# Mutating an antibody Fv against an archaeal DNA repair methyltransferase

The surface covered by this antibody Fv combined a helix bearing arginine and lysine, the loop following it, and a glycine-rich loop with hydrophobic residues leading into another helix. It belonged to an archaeal methylated-DNA--protein-cysteine methyltransferase. Every structure and outcome here reflects a computed view of the interface, not a laboratory measurement.

Target sequence: MGKLKYSTLKEITYTLLQLVPIGKVTTYKLLSEIVGKSPRLIGKVLAENKEIIVIPCHRVIKHSGDIGGYSLGIEFKKKLLEIEGLKICKIGNKLVVSKKNIVNLKEILELR

Starting design: VH: DVQLKQSGPGLVQPSQSLSITCTVSGFSLTKYDVHWVRQSPGKGLEWLGVIINYGLTAYNAAFISRLTISKDNSKSQVFFKMNSLQANDTGIYYCGREEHGPKLDYWGQGTSVTVSS VL: DIQMTQTTSSLSASLGDRVTISCRASQDIDFYVNWYQQKPDGTVKLLIYYADDLASGVPSRFSGSGSGTDYSLTISNLEQEDIATYFCQQGYNLPATFGGGTKLEIK

Modelled complex:
Amino acid sequence: MGKLKYSTLKEITYTLLQLVPIGKVTTYKLLSEIVGKSPRLIGKVLAENKEIIVIPCHRVIKHSGDIGGYSLGIEFKKKLLEIEGLKICKIGNKLVVSKKNIVNLKEILELR
Amino acid sequence: DVQLKQSGPGLVQPSQSLSITCTVSGFSLTKYDVHWVRQSPGKGLEWLGVIINYGLTAYNAAFISRLTISKDNSKSQVFFKMNSLQANDTGIYYCGREEHGPKLDYWGQGTSVTVSS
Amino acid sequence: DIQMTQTTSSLSASLGDRVTISCRASQDIDFYVNWYQQKPDGTVKLLIYYADDLASGVPSRFSGSGSGTDYSLTISNLEQEDIATYFCQQGYNLPATFGGGTKLEIK
Repeated sequence: MGKLKYSTLKEITYTLLQLVPIGKVTTYKLLSEIVGKSPRLIGKVLAENKEIIVIPCHRVIKHSGDIGGYSLGIEFKKKLLEIEGLKICKIGNKLVVSKKNIVNLKEILELR
Repeated sequence: DVQLKQSGPGLVQPSQSLSITCTVSGFSLTKYDVHWVRQSPGKGLEWLGVIINYGLTAYNAAFISRLTISKDNSKSQVFFKMNSLQANDTGIYYCGREEHGPKLDYWGQGTSVTVSS
Repeated sequence: DIQMTQTTSSLSASLGDRVTISCRASQDIDFYVNWYQQKPDGTVKLLIYYADDLASGVPSRFSGSGSGTDYSLTISNLEQEDIATYFCQQGYNLPATFGGGTKLEIK
């Protein structure tokens, strides 16, 4: 695997996100595993998304179920997910969704 | 070249409104977000709000009742209006561009605002 | 709101020195920290974003580090032009919040 341009990494990541349907989420860990880059780099790429209507970066959560941060704030992310039908619970300082809502992007890609 | 140039009055009477226009060049308001931040002697740097590329706004809760941010994409202008100014609103008001995540990579020159009785 | 604390309000150092400015968040902010330089004339410039990425046009003597709640800006080989106030800012959640600043003087 040669050195991947950062702009190409962004395009690949954003394209993968478009496979995540309304009412479902994916994780930094799953994206990291598919793209072959660290979850931290995935987080940076998602924070740089300027096409929030088309590219659903709000559907990316931590593996634990913690919805994590969002460029327009965590409350806005919570509202977007709730509109899409997810139930979000507050546990301590964290907002959490059930892991049952995680779509397995690896399985989707392998069926092709 | 990316530039943000600010206009607006420097002296405001108490209870009056502050209006600042941030005129941008070198980028499109349809692709970049513009934030507003002020700096005051008592509270340092405070984030006030943002208008994103799609025109959606978010405001700091402390200012939401008296602050309106809007823009005209075709004129490359972002408008800041804050009502009911008091002495503790004295400070320097900045507009800033967000590119590539929640950071301000280019700032306007600042608008010094003094609220006097 | 996430509080950002810069416990050192001012620093004095010599030309050529290495200086580290610290910033602590009231919660984990997941590398979403930016560093800004404010010159005495009020102009503000982004130095570091996402904890350790160098902004365009910024000299490599500036670097960032940290994780979780604790982050730092390091300036190596101090130059006269580095006289400024340095602010950290979290971008993890709205409202964005800033540290109180650290004023750097060259003695």

Residues were numbered sequentially along each chain, not by an antibody scheme. Binder residues are marked VH or VL, and the parent sequence means the best design at that point.

## 1. VH Y32D

VH Y32, in CDR-H1, had no stable contact with the target. As far as predicted binding went, VH Y32D was beneficial, and it entered the parent sequence.

The aspartate made no stable contact either. Elsewhere, VH Y54 gained a hydrogen bond to the backbone of target K50, while VH E98 lost its salt bridge to that lysine. Extra negative charge may have suited this basic surface, but the contacts did not clearly explain the gain.

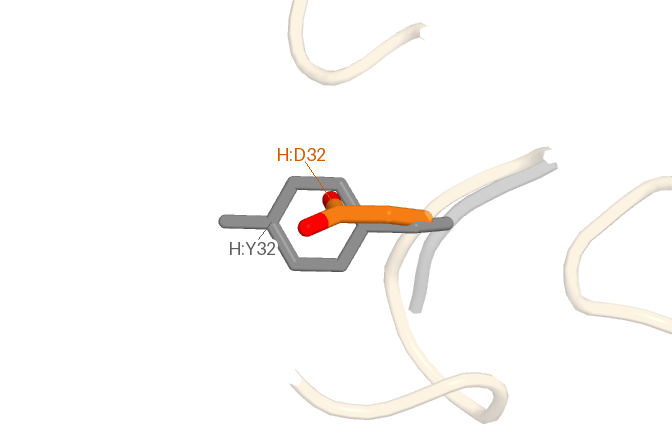
VH Y32D, with the old side chain gray and the new one orange; target residues, blue in close-ups, were too distant to draw. In every panel, a dashed line is a polar contact in that particular model; only those that persist from model to model count as bonds in the text.

## 2. VL F31L, Y50F and L94S

VL F31 rested against target R40, and VL L94 against target L72 and G73. VL Y50, in CDR-L2, lay along target R40 and K44 and hydrogen-bonded to both backbones. Upon these mutations, the complex was predicted to form far less readily.

VL L31 still touched target R40. VL F50 kept the packing and its own backbone hydrogen bond but, lacking a hydroxyl, lost the side-chain bonds. VL S94 only grazed its neighbours, and VL Y92 came away from target I74. Both the missing hydroxyl and the thinner hydrophobic contact could have contributed.

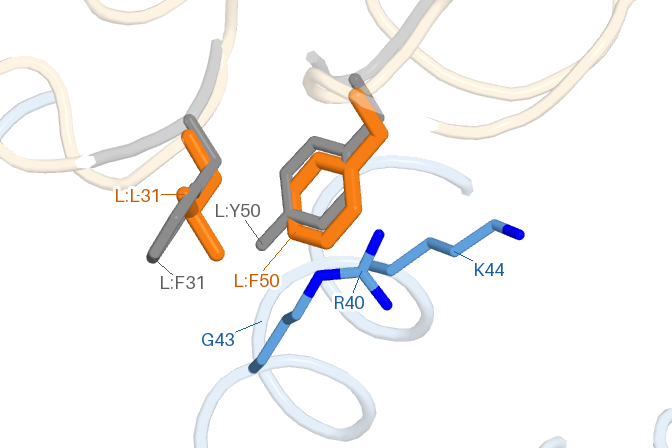
VL Y50F and F31L with target R40, G43 and K44.

## 3. VH D33Q and VL D30W

VH D33 formed a salt bridge with target K50, as VL D30 did with target K62. For this variant, binding was expected to be far weaker than the parent sequence's.

No reliable binding pose emerged. Removing two acidic partners of target lysines was a plausible cause, as was the tryptophan's bulk.

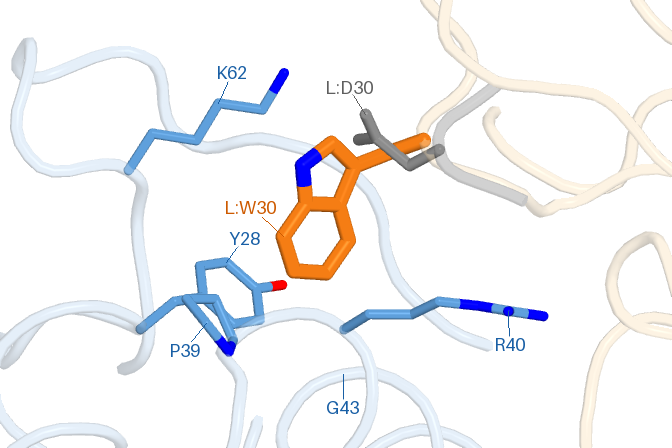
VL D30W with target Y28, P39, R40, G43 and K62.

## 4. VH D33E with VL D30N and Y50V

These mutations changed the same partners of target K50 and K62, plus the tyrosine on target R40 and K44. The modelled interaction suffered badly.

The Fv could not be placed with confidence. Glutamate kept the charge but lengthened the side chain, asparagine removed a charge, and valine offered neither ring nor hydroxyl. Any of these might have mattered.

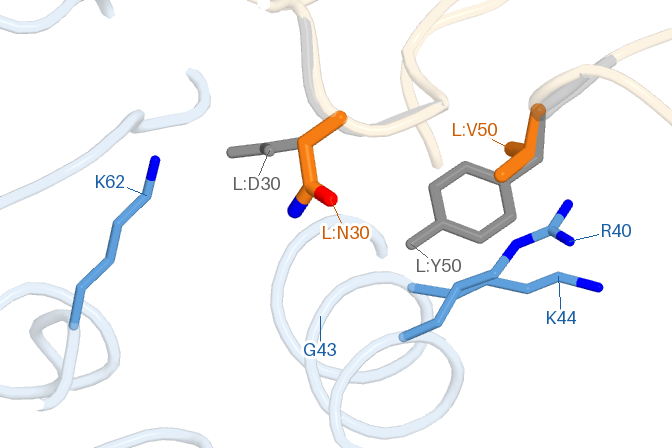
VL Y50V and D30N, laid onto the earlier pose, with target R40, G43, K44 and K62.

## 5. VH G101E and P102V with VL Y92E

In CDR-H3, VH G101 brushed target A47 and E48, and VH P102 brushed target A47. VL Y92, in CDR-L3, lay against target G69 and I74. With these mutations, predicted binding was sharply down against the parent sequence.

The pose was uncertain. VH E101 may have been repelled by target E48, and VL E92 was probably a poor substitute for a ring covering glycine and isoleucine.

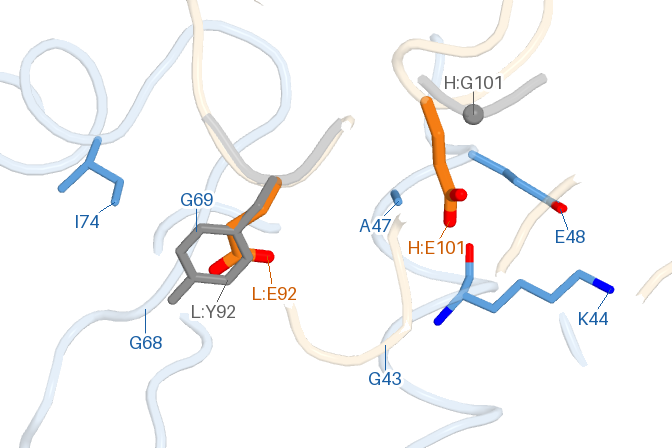
VL Y92E and VH G101E, laid onto the earlier pose, with target residues including A47, E48, G69 and I74.

## 6. VH I52P with VL Y50F and N93D

VH I52, in CDR-H2, touched target L72, and VL Y50 held target R40 and K44. VL N93 sat against target I74 and hydrogen-bonded to its backbone. For predicted binding, the combination was strongly detrimental.

No dependable contacts could be read. The tyrosine hydroxyl was again missing, and proline may have distorted CDR-H2, but the effects were inseparable.

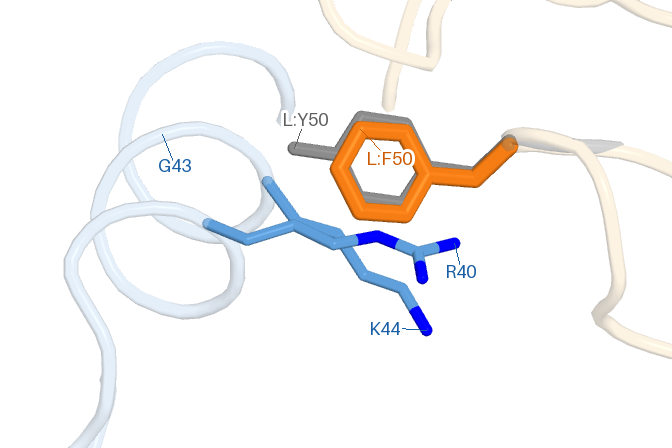
VL Y50F, laid onto the earlier pose, with target R40, G43 and K44.

## 7. VH H100K with VL Y92Q and L94F

VH H100 leaned on target E48, VL Y92 on target G69 and I74, and VL L94 on target L72 and G73. Upon mutation, the complex was expected to form much less readily.

The prediction settled on no clear arrangement. Removing one ring from CDR-L3 and adding another may have spoiled its fit to the glycine-rich loop, whatever attraction the lysine offered target E48.

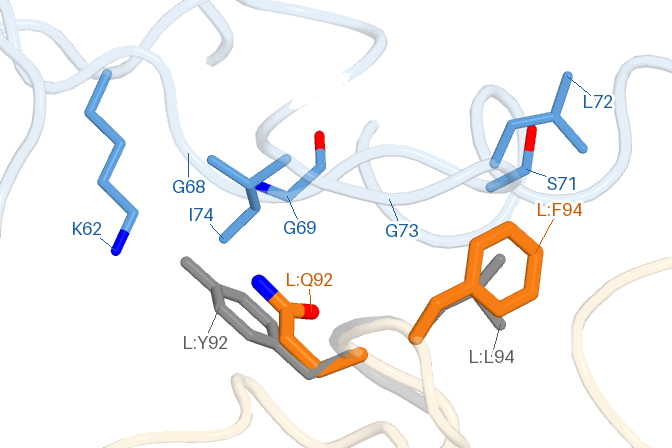
VL Y92Q and L94F, laid onto the earlier pose, with target residues including G69, L72, G73 and I74.

## 8. VH L104I

VH L104, in CDR-H3, had no persistent target contact. For VH L104I, expected binding was about on par with that of the parent sequence, which was retained.

Isoleucine also stayed off the target, so this conservative swap probably left the interface undisturbed.

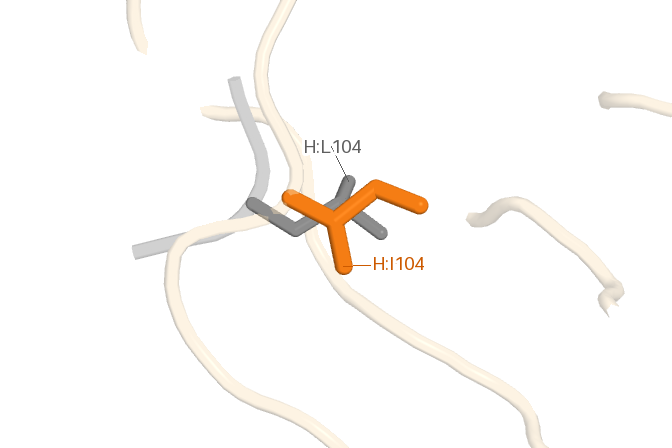
VH L104I, with no target residue near enough to draw.

## 9. VH Y54T and G101A with VL N93D

VH Y54 hydrogen-bonded to target E51 and the K50 backbone while covering target E51, I52 and I53. VH G101 skimmed target A47 and E48, and VL N93 engaged target I74. The computed interaction suffered greatly.

There was no trustworthy pose. Threonine was probably too short to replace the tyrosine's contacts, although the other mutations could have contributed.

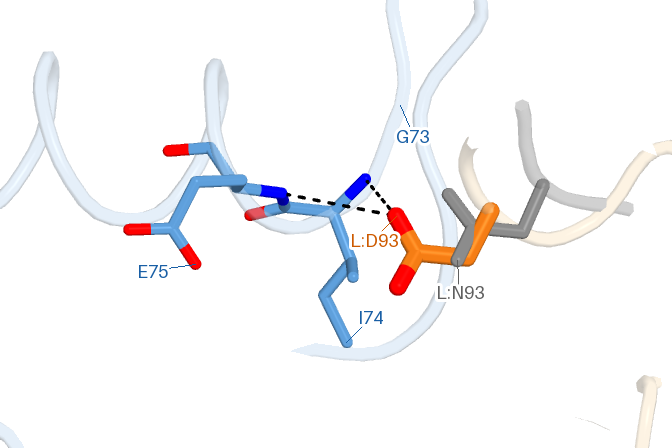
VL N93D with target G73, I74 and E75.

## 10. VL F31K and Y50Q

Both original rings lay against target R40, and VL Y50 also held target K44. With these mutations, predicted binding fell far below the parent sequence's.

The binding geometry was unresolved. Losing both rings while placing a positive charge near target R40 likely suited this basic helix poorly.

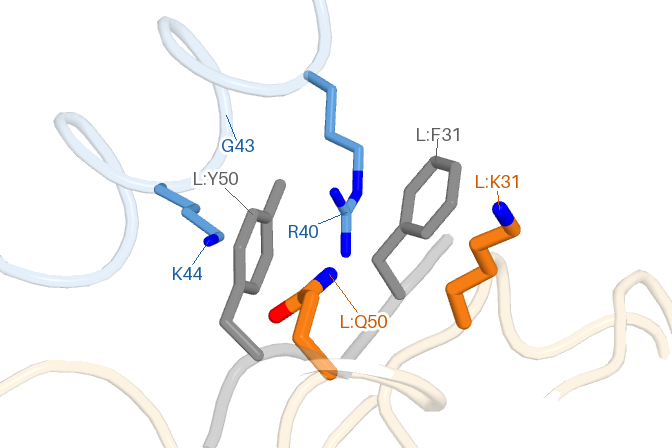
VL Y50Q and F31K with target R40, G43 and K44.

## 11. VH G101T and VL Y50I

VH G101 lightly touched target A47 and E48, while VL Y50 bonded to the backbones of target R40 and K44. As far as modelled binding went, the pair was highly detrimental.

No convincing pose was found. Isoleucine could not supply the tyrosine's side-chain hydrogen bonds, and threonine may have restricted a loop that needed glycine's flexibility.

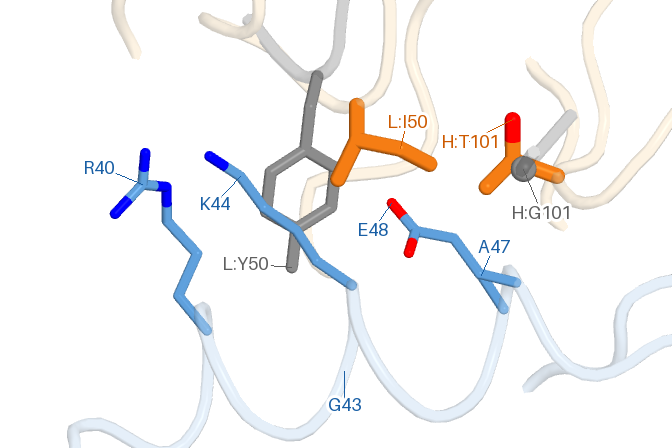
VL Y50I and VH G101T with target R40, G43, K44, A47 and E48.

## 12. VL Y32N and N93D

VL Y32, in CDR-L1, covered target A47 and hydrogen-bonded to the target G43 backbone. VL N93 touched target I74 and bonded to its backbone. Upon these mutations, the complex was predicted to form more readily, and both joined the parent sequence.

VL D93 preserved the asparagine's contacts, whereas VL N32 only grazed target A47. VH Y54 lost its bond to the target K50 backbone. These changes did not explain the gain, and neither mutation could be credited alone. The result did suggest that VL N93D was not the main problem in variants 6 and 9.

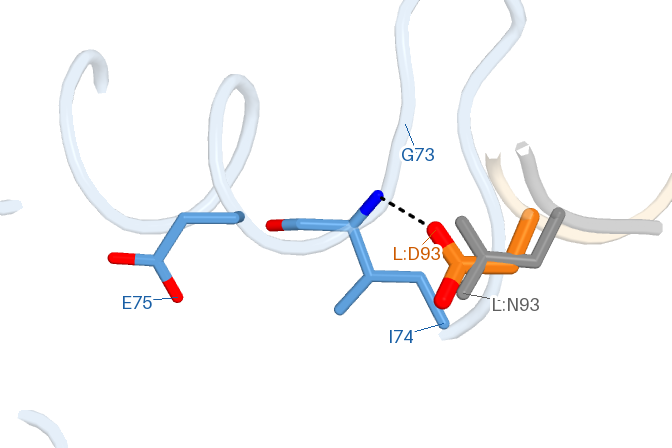
VL N93D with target G73, I74 and E75.

## 13. VH I52D

VH I52 now made only glancing contact with target I52 and L72. For VH I52D, binding was expected to be much weaker than the parent sequence's.

This mutation alone left the pose unreliable. A charge beside two hydrophobic target residues was probably costly, or the isoleucine may have supported the shape of CDR-H2.

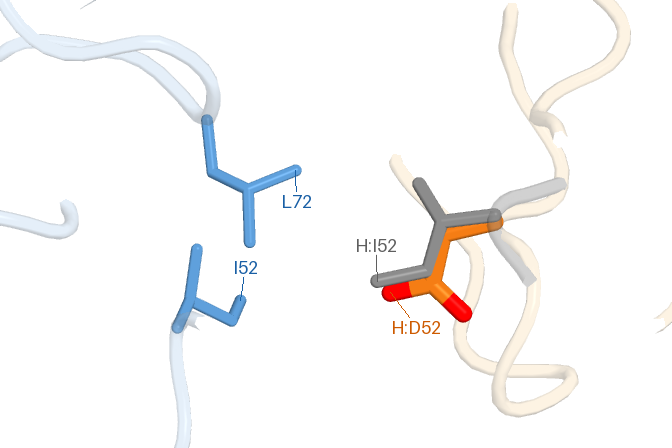
VH I52D, laid onto the earlier pose, with target I52 and L72.

## 14. VH A58L and E98A with VL G91A

VH A58 in CDR-H2 and VL G91 in CDR-L3 had no lasting target contact, and VH E98 just reached target K50. The predicted interaction benefited, and all three mutations were carried forward.

VH L58 packed against target L72, while neither new alanine made steady contact. VH L56 gained contact with target F76, and VH H100 hydrogen-bonded to the target A47 backbone. The salt bridge to target K50 passed from VH D33 to VH D32. Broader hydrophobic coverage was a plausible reason, though no mutation was tested alone.

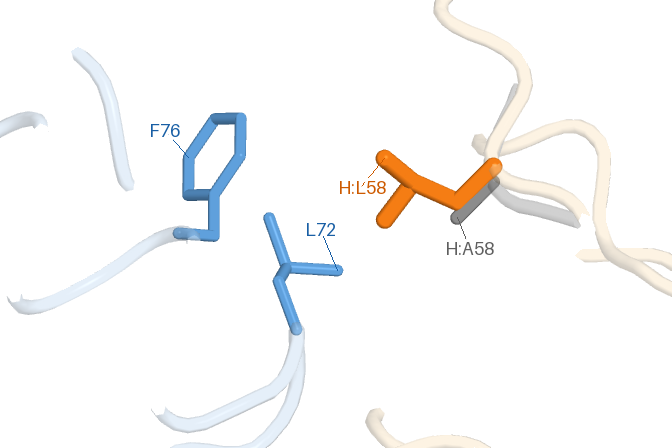
VH A58L with target L72 and F76.

## 15. VL F31E

VL F31, in CDR-L1, rested its ring on target R40. With VL F31E, predicted binding was down against the parent sequence, which was kept.

The glutamate still packed against target R40 and added a salt bridge. However, hydrogen bonds disappeared from VH H100 to the target A47 backbone and from VL Y92 to target K62. The new charge pair may have shifted the Fv at the expense of contacts elsewhere.

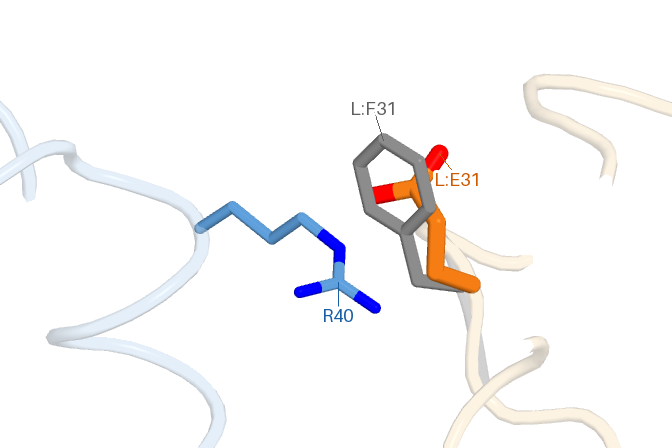
VL F31E with target R40.

## The best design and what the target favored

Variant 14 was best overall, with a confidently modelled interface and predicted binding far better than the starting design's. It carried VH Y32D, A58L and E98A, and VL Y32N, G91A and N93D.

Final design: VH: DVQLKQSGPGLVQPSQSLSITCTVSGFSLTKDDVHWVRQSPGKGLEWLGVIINYGLTLYNAAFISRLTISKDNSKSQVFFKMNSLQANDTGIYYCGRAEHGPKLDYWGQGTSVTVSS VL: DIQMTQTTSSLSASLGDRVTISCRASQDIDFNVNWYQQKPDGTVKLLIYYADDLASGVPSRFSGSGSGTDYSLTISNLEQEDIATYFCQQAYDLPATFGGGTKLEIK

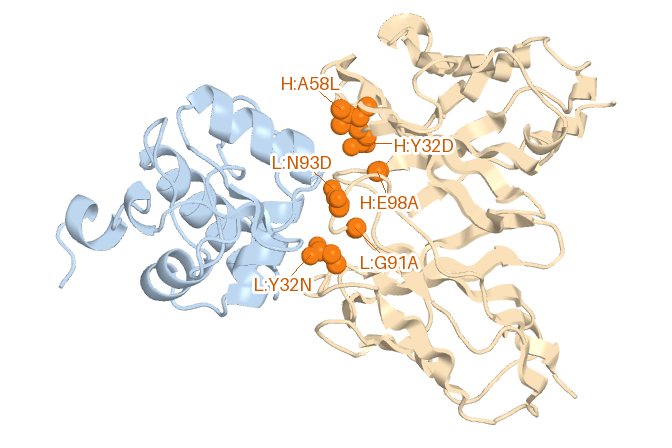
The final complex, with the target pale blue, the binder pale orange and side chains that differ from the start as orange spheres.

At the basic helix, the predictions favored an aromatic VL F31 and a tyrosine at VL position 50, with acidic VL D52 and D53 paired to target R40 and K44. Every variant replacing VL Y50 fared far worse, though each carried other mutations. Further along, VH H100 met target A47 and E48, acidic VH D32 paired with target K50, and aromatic VH Y54 spanned target E51 to I53.

Around target L72 and F76, the predictions favored aliphatic side chains: VH I52, L56 and L58, and VL L94. The ring of VL Y92 covered the glycine-rich loop, and VL D93 bonded to the target I74 backbone. They disfavored an acid at VH position 52 or VL position 31, even when the latter gained a salt bridge, as well as combinations removing VL Y50, VL Y92 or VH Y54.